Biochemist: A loop tyrosine, with a helix on one side and a strand on the other, marks this site on phosphoribosyl-AMP cyclohydrolase. The binder is an antibody Fv, numbered sequentially along each chain.

The target sequence is MVELDFEKLGGLIPVIAQDYKTNEVLMMAFMNSESWEMTAKTGYVHYWSRSRNCLWKKGESSGNIQEVKEIRVDCDSDCILIKINQIGDAACHTGYRSCFYKKVEGDKIIISGSKVFDPAEKYAGVNGDIK

The starting antibody is VH: EVQLQESGPSLVKPSQTLSLTCSVTGDSFDFFFWSWIRKFPGNKLEYMGYINNFGFIEYHPSLKSRISITRDTSKNQHYLQLSSVTTEDTATYYCANMGEKYWGEGTLVTVSA VL: DIVLTQSPATLSVTPGDSVSLSCRASQSVGSYLHWYQQKSHESPRLLIKYAKTLESGIPSRFSGSGSGTDFTLSINSVETEDFGMYFCQQIYDPPKTFGGGTKLEIK

Modelled complex:
Amino acid sequence: MVELDFEKLGGLIPVIAQDYKTNEVLMMAFMNSESWEMTAKTGYVHYWSRSRNCLWKKGESSGNIQEVKEIRVDCDSDCILIKINQIGDAACHTGYRSCFYKKVEGDKIIISGSKVFDPAEKYAGVNGDIK
Amino acid sequence: EVQLQESGPSLVKPSQTLSLTCSVTGDSFDFFFWSWIRKFPGNKLEYMGYINNFGFIEYHPSLKSRISITRDTSKNQHYLQLSSVTTEDTATYYCANMGEKYWGEGTLVTVSA
Amino acid sequence: DIVLTQSPATLSVTPGDSVSLSCRASQSVGSYLHWYQQKSHESPRLLIKYAKTLESGIPSRFSGSGSGTDFTLSINSVETEDFGMYFCQQIYDPPKTFGGGTKLEIK
């Protein structure tokens, strides 16, 4: 079993999710030891929601599940890079392929990303925050 | 393309250990889960358990005292051992990989005196 | 264990009909539900993963819908090759479990 350093961030490690085919960075989130174990056991990504203080089974309601293809650990074992297959093509609840769809350009923020679906249509009748 | 094939005895006596081998061929780094499923007479499917690349093992609770799933990655094989079999273990046994996307052809095992 | 109840047990149809098969879970499984087809003397074939995502190589006449506890597999204009058993499987909470199946047969 891989040993991770959860102590540096109070039980959490940062996780970068990357498209396994294109290497596009799709999102960043956090794991605690429980969400790490569930990810490793099941092969689909589980995060820890800091705002809800609970396990976040990614894509549970949306179906935008993240299949694990490869896991890499950084040099001091306190950050994870997970290469994933993103089911439903969108990693972000806003409907974009990547959560990093806002580009800093000078002193402005511009939208620069691929929108996959309209959240108003997909999440009709769903009130929960996914992250 | 990925192909899976079960091999082992088709007849096992009660109280013996059922031992099956799953051989996997084809190129894929998707060989993440190594699992066994069985289908009873009457079309009931039971997920027996898995071992994965991180060494996690999960068995169906009703089988936990009798089941062992192991793998040999150098041979691209994984193995099922089910001890103390009874006639209730008569079933078609399938191996599967990659979240049950790839299934073997299945092998009927009859437990009979 | 999460119990999956499939209905109807048998569905008799004529090629060209459109059908819907039901799978109901004893508790929420979110979108962690797969659909399989199994024809006589063949292994199960994954059709739909994660409730709605069509597996590569599966004809577009198959579709899945639902989340939580109620799920539907739909076949638009059944073809003769579609007759056989259909199973749902939840992968939300161990042990992974299968439904009892629906037999789709020619009328």

What lies around that tyrosine?

Structural biologist: The target's Y44 follows a helix ending in A40, K41 and T42, which the heavy chain covers. The light chain faces K57, E60, I65 and E67. All structures and binding outcomes here are predictions from modeled complexes, not measurements. I give antibody residues their chain; unlabelled contact partners belong to the target.

Biochemist: What do heavy-chain N53T, F56Y and G99N do together?

Structural biologist: Heavy-chain F56 rests against M1, E37, A40 and K41, while the other two have no stable contacts. By the score, this mutant is level with the start, which remains the current lead. Heavy-chain N99 reaches Y44, but heavy-chain Y56 lacks the E37 contact and F54 leaves A40, so gains and losses may cancel.

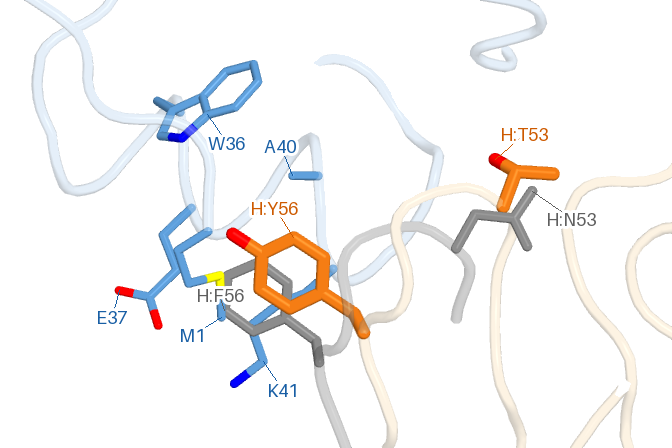
Heavy-chain F56Y and N53T are shown near target M1, E37, A40 and K41, with old side chains gray, new ones orange and target residues blue. Dashes in these pictures mark polar contacts in a single prediction; the text counts only contacts that most of the models share.

Biochemist: And heavy-chain F32W, F54Y and F56A?

Structural biologist: These phenylalanines touch G43, the A40 and I71 pair, and the patch around K41, respectively. The mutant is far inferior by the score. It has no reliable modeled placement, so I can only suspect that removing one ring while enlarging two spoils the fit.

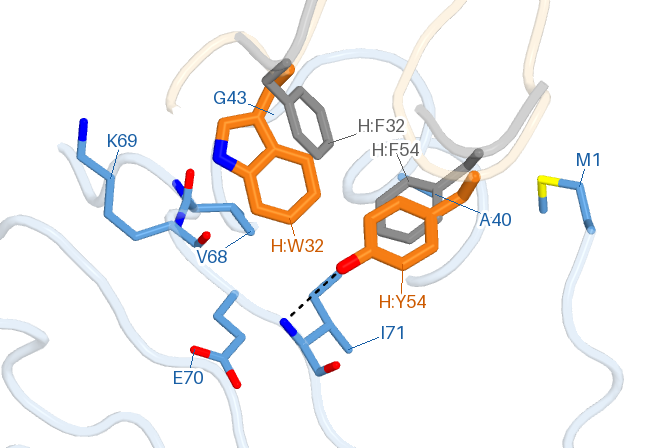
Heavy-chain F32W and F54Y are shown with target A40, G43 and I71.

Biochemist: What about just heavy-chain F56Y and G99N?

Structural biologist: Again, the phenylalanine covers the helix and the glycine has no partner. This pair is superior by the score and becomes the current lead. Heavy-chain Y56 keeps all the ring's contacts, including E37, and N99 meets Y44. A hydroxyl may suit that partly charged patch. Since the earlier mutant differs only by heavy-chain N53T, that replacement apparently offsets the benefit.

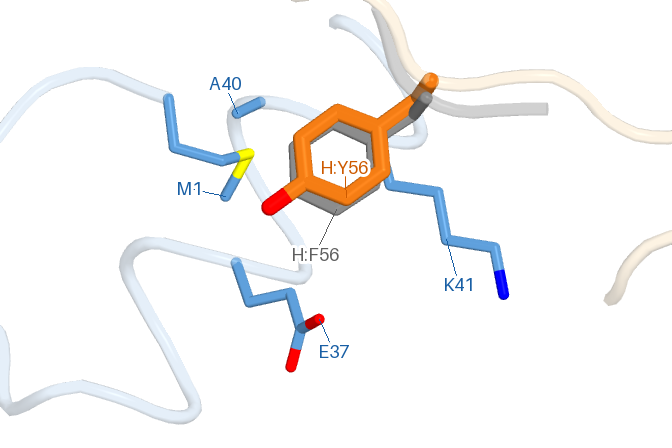
Heavy-chain F56Y is shown with target M1, E37, A40 and K41.

Biochemist: How do light-chain Y32R, Y50F and Y92Q fare?

Structural biologist: In the light chain, Y32 touches Y44, E60 and I65; Y50 lies on Y44, I65 and I87 and hydrogen-bonds to E67; Y92 touches K57 and hydrogen-bonds to E60. By the score, the result is inferior. Light-chain R32 retains only I65, F50 loses E67, and Q92 merely grazes its partners. The lost packing and hydrogen bonds probably outweigh small gains elsewhere.

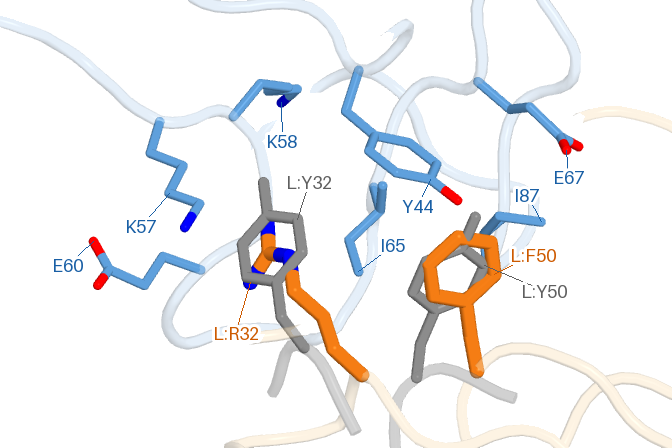
Light-chain Y50F and Y32R are shown with target Y44, E60, I65 and E67.

Biochemist: Suppose we take light-chain Y50K and T53I?

Structural biologist: That tyrosine bonds to E67, and the threonine touches I87. The score is about unchanged, so the current lead stays. The antibody shifts: light-chain K50 forms a salt bridge with E60, I53 meets G63 and I65, and heavy-chain Y50 loses its bond to the K41 backbone. It looks like one set of contacts traded for another.

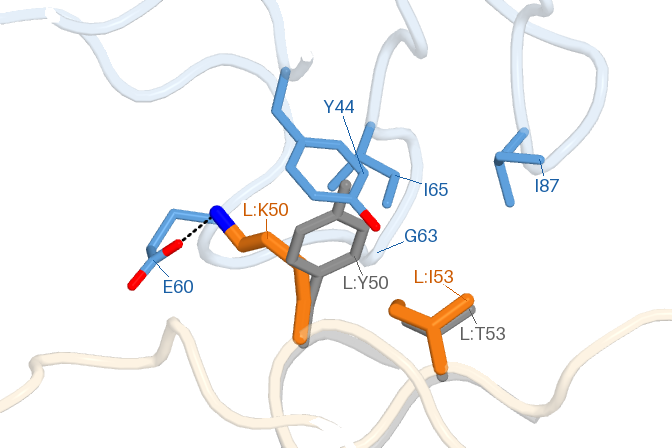
Light-chain Y50K and T53I are shown with target Y44, E60, G63, I65 and I87, the old binder laid onto the new pose.

Biochemist: What happens with heavy-chain F32D and light-chain Y92N?

Structural biologist: The phenylalanine has no lasting contact in the current lead, and the tyrosine lies against K57 and E60, bonding to the latter. The mutant comes out superior by the score and is carried forward. Light-chain N92 hydrogen-bonds to K57, while heavy-chain D32 finds no partner. A short amide may suit the lysine, though neither replacement is isolated.

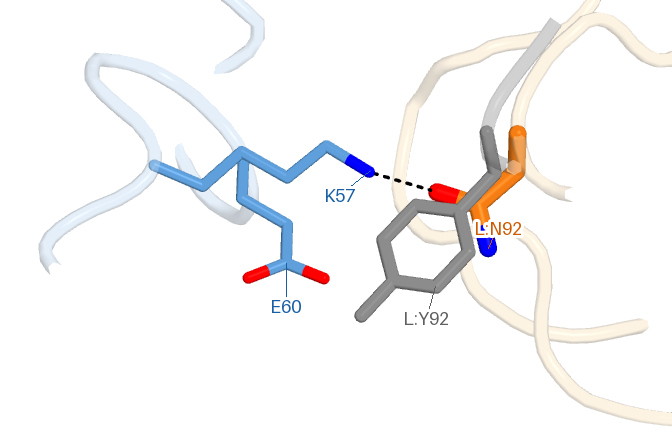
Light-chain Y92N is shown with target K57 and E60.

Biochemist: And heavy-chain Y56F with light-chain N92Q?

Structural biologist: The tyrosine spans M1 and the helix, and the asparagine holds K57. This combination is inferior by the score. Heavy-chain F56 loses M1, yet light-chain Q92 bonds to both K57 and E60, and heavy-chain E58 gains a salt bridge with K41. Those added polar contacts leave the decline largely unexplained.

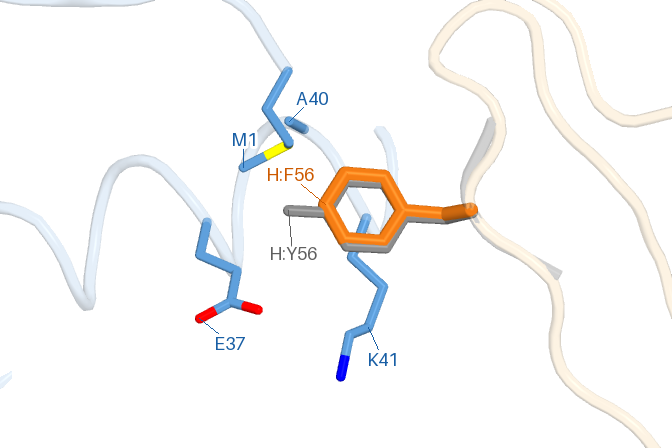
Heavy-chain Y56F is shown with target M1, E37, A40 and K41.

Biochemist: Where do light-chain S31E, Y32F and I91Y take us?

Structural biologist: The serine bonds to the E60 backbone, the tyrosine touches Y44, K57, E60 and I65, and the isoleucine sits against Y44. The score marks this mutant as far inferior. Light-chain E31 and F32 both lose E60, and the salt bridge from light-chain K49 to E67 disappears. Glutamate may be repelled by E60, or a larger ring beside Y44 may displace the chain.

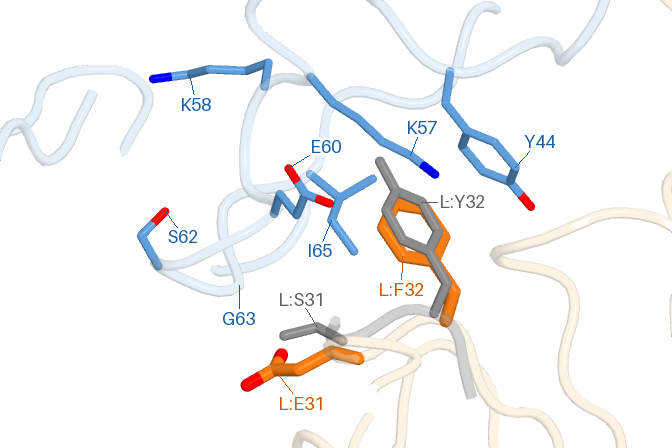
Light-chain Y32F and S31E are shown with target Y44, K57, E60 and I65.

Biochemist: What of heavy-chain Y56E and light-chain Y50F?

Structural biologist: The first tyrosine covers the helix, and the second donates a hydrogen bond to E67. Replacing both is far inferior by the score. Heavy-chain E56 keeps only M1 and K41, perhaps because an acid is unwelcome near E37. Light-chain F50 still packs but cannot make that bond, and light-chain S31 releases E60.

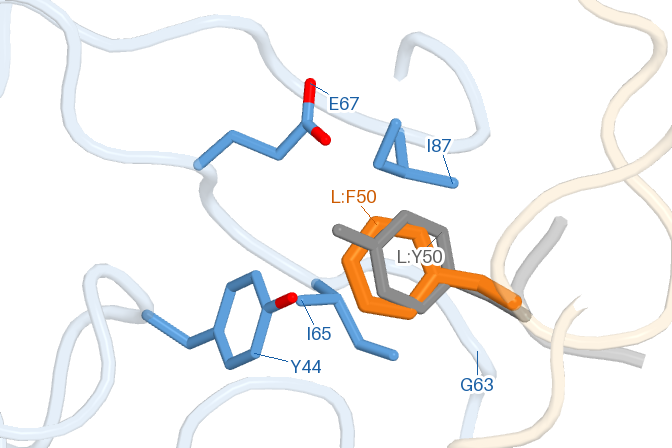
Light-chain Y50F is shown with target Y44, I65, E67 and I87.

Biochemist: How about reversing charges with heavy-chain D30K and E58R?

Structural biologist: The aspartate sits against the like-charged E70, and the glutamate has no consistent partner. By the score, the mutant is far inferior. Heavy-chain K30 only brushes K69, R58 finds nothing, and the light chain loses bonds to E60 and E67. Positive charge near K69 or K41 may unsettle the whole interface.

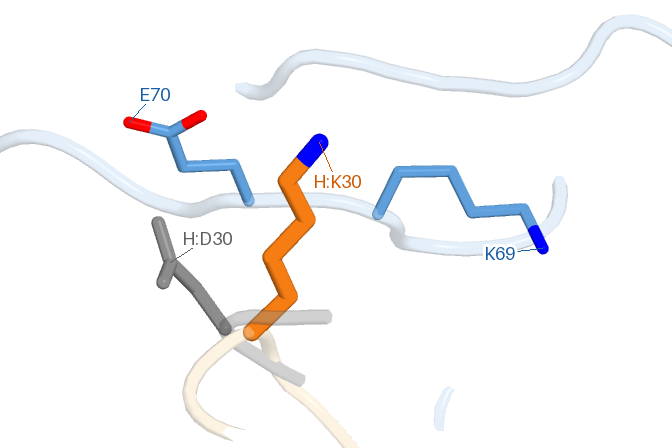
Heavy-chain D30K is shown with target K69 and E70.

Biochemist: And heavy-chain Y50D with F54L?

Structural biologist: The tyrosine bonds to the K41 backbone, and the phenylalanine nestles among V2, W36, A40 and I71. The mutant roughly ties with the current lead by the score and is not kept. Heavy-chain D50 loses the bond and L54 touches only A40. The contacts do not explain why this costs so little.

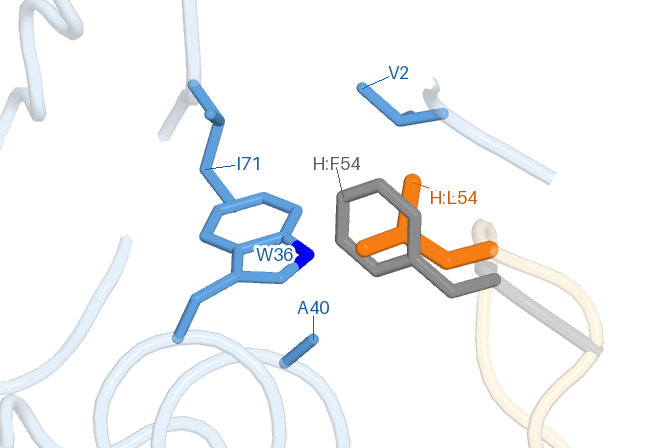
Heavy-chain F54L is shown with target V2, W36, A40 and I71.

Biochemist: What do heavy-chain Y56N and light-chain Y32Q give?

Structural biologist: One ring covers the helix, and the other lies among Y44, K57, E60 and I65. The outcome is far inferior by the score. No trustworthy binding arrangement emerges, plausibly because amides cannot supply the broad packing surface of these rings.

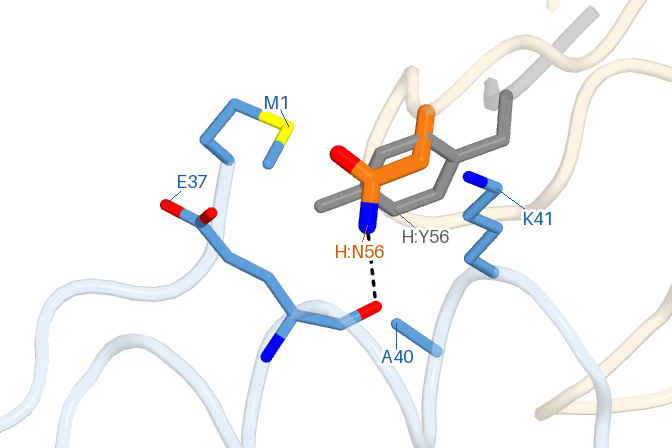
Heavy-chain Y56N is shown with target M1, E37, A40 and K41.

Biochemist: What follows from light-chain S31G and N92M?

Structural biologist: The serine bonds to the E60 backbone and the asparagine to K57. Here the mutant is inferior by the score. Light-chain G31 loses its bonds, while M92 packs against K57 and E60 and bonds to K57 through its own backbone. Small polar side chains may fit this charged edge better.

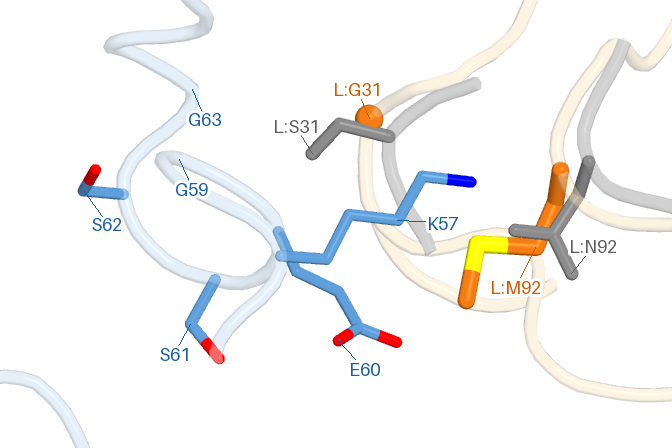
Light-chain S31G and N92M are shown with target K57 and E60.

Biochemist: And heavy-chain N99D with light-chain I91Y?

Structural biologist: Both existing residues press against Y44. The pair proves inferior by the score. Heavy-chain D99 gains a hydrogen bond to Y44, but light-chain Y91 contacts T42 instead. Both mutants with this tyrosine fall behind, suggesting limited room, although neither tests it alone.

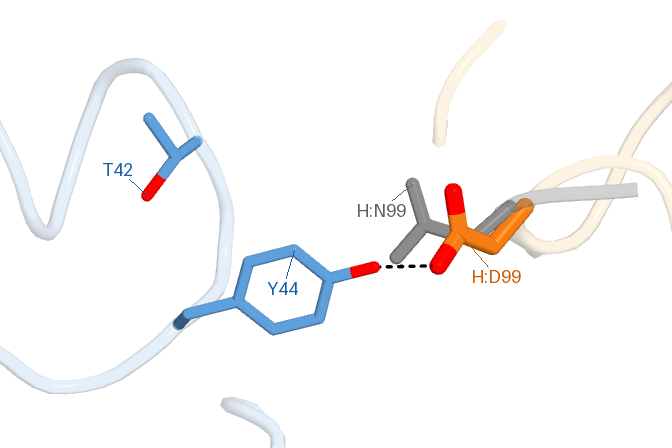
Heavy-chain N99D is shown with target T42 and Y44.

Biochemist: How do heavy-chain D30R and light-chain Y32M compare?

Structural biologist: The aspartate adjoins E70, and the tyrosine spans Y44, K57, E60 and I65. The score hardly moves, and the current lead stands. Light-chain M32 keeps all but E60, so a hydrophobic chain can apparently substitute for the ring. Heavy-chain R30 just skims K69, which suggests that positive charge at this position does not by itself explain the earlier drop.

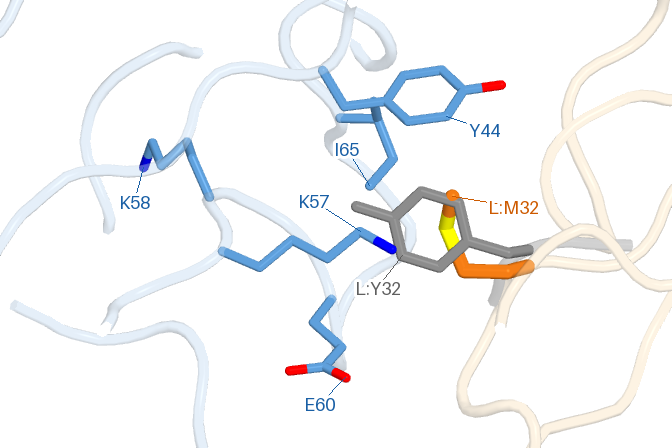
Light-chain Y32M is shown with target Y44, K57, E60 and I65.

Biochemist: What about heavy-chain D30Y and D32I with light-chain T53V?

Structural biologist: The first aspartate lies against E70, the second has no partner, and the threonine touches I87. Superior by the score, this mutant becomes the current lead. Heavy-chain Y30 packs against Y20 and K69, and I32 against V68 and K69, while light-chain V53 scarcely reaches I87. Heavy-chain E58 and E100 gain salt bridges with K41 and K69, respectively. Covering the lysine's hydrocarbon stem while pairing its charge probably outweighs the contacts lost by heavy-chain F31 and light-chain S31.

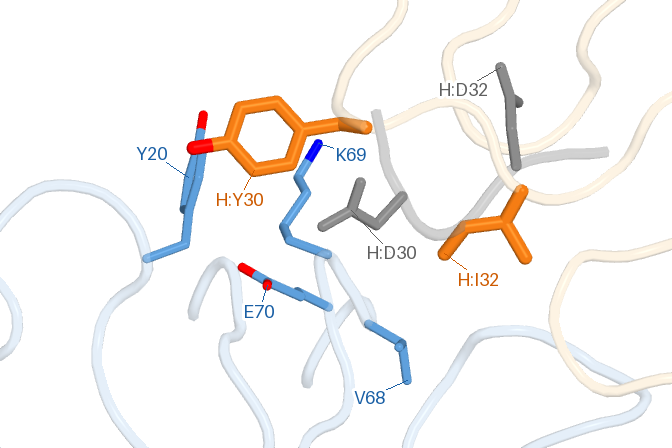
Heavy-chain D30Y and D32I are shown with target Y20, V68, K69 and E70.

Biochemist: And heavy-chain K101V with light-chain I91T?

Structural biologist: The lysine has no regular contact, and the isoleucine packs against Y44 and bonds to it through the backbone. By the score they make little difference and are not adopted. Light-chain T91, also compact and branched, keeps both packing and a hydrogen bond to Y44, although heavy-chain E58 loses K41.

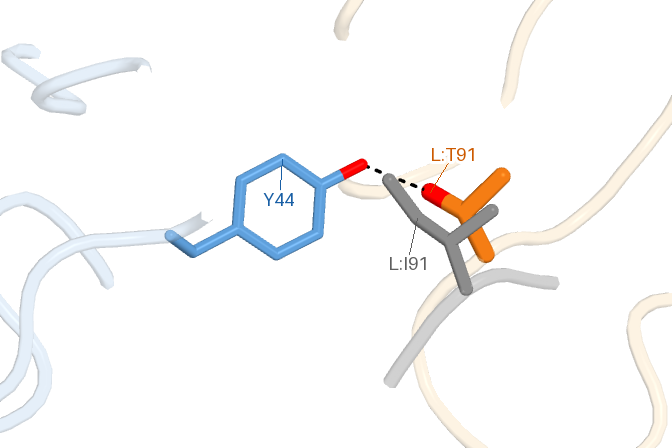
Light-chain I91T is shown with target Y44.

Biochemist: Which design is best overall?

Structural biologist: It carries heavy-chain D30Y, F32I, F56Y and G99N with light-chain T53V and Y92N. It is far superior to the start by the score, with a confidently predicted interface.

Its sequence is VH: EVQLQESGPSLVKPSQTLSLTCSVTGDSFYFIFWSWIRKFPGNKLEYMGYINNFGYIEYHPSLKSRISITRDTSKNQHYLQLSSVTTEDTATYYCANMNEKYWGEGTLVTVSA VL: DIVLTQSPATLSVTPGDSVSLSCRASQSVGSYLHWYQQKSHESPRLLIKYAKVLESGIPSRFSGSGSGTDFTLSINSVETEDFGMYFCQQINDPPKTFGGGTKLEIK

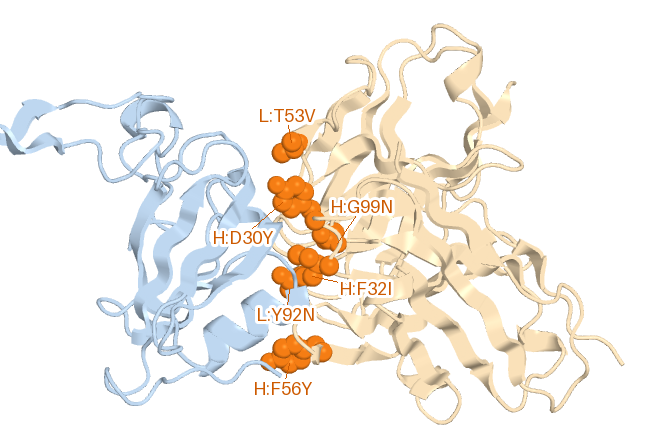
The final complex is shown with the target pale blue, the binder pale orange and side chains that differ from the start as orange spheres.

Biochemist: So what does this target want from a binder?

Structural biologist: The predictions favor an aromatic residue, preferably tyrosine, at heavy-chain 56 over the helix. They favor aromatic and hydrophobic side chains at heavy-chain 30 and 32 around K69, with heavy-chain glutamates 58 and 100 pairing with the target's lysines. In the light chain, Y44 suits a ring or methionine at 32 and a compact branched residue at 91. Light-chain K49 and Y50 engage E67, and a short amide at 92 meets K57.

Because the replacements come in groups, the warnings are tentative. The predictions disfavor small or acidic residues at heavy-chain 56 and reversing the charge at heavy-chain 58. In the light chain, they argue against replacing S31, putting long polar side chains at 32, removing only the hydroxyl at 50, crowding 91 with a ring or lengthening the asparagine at 92.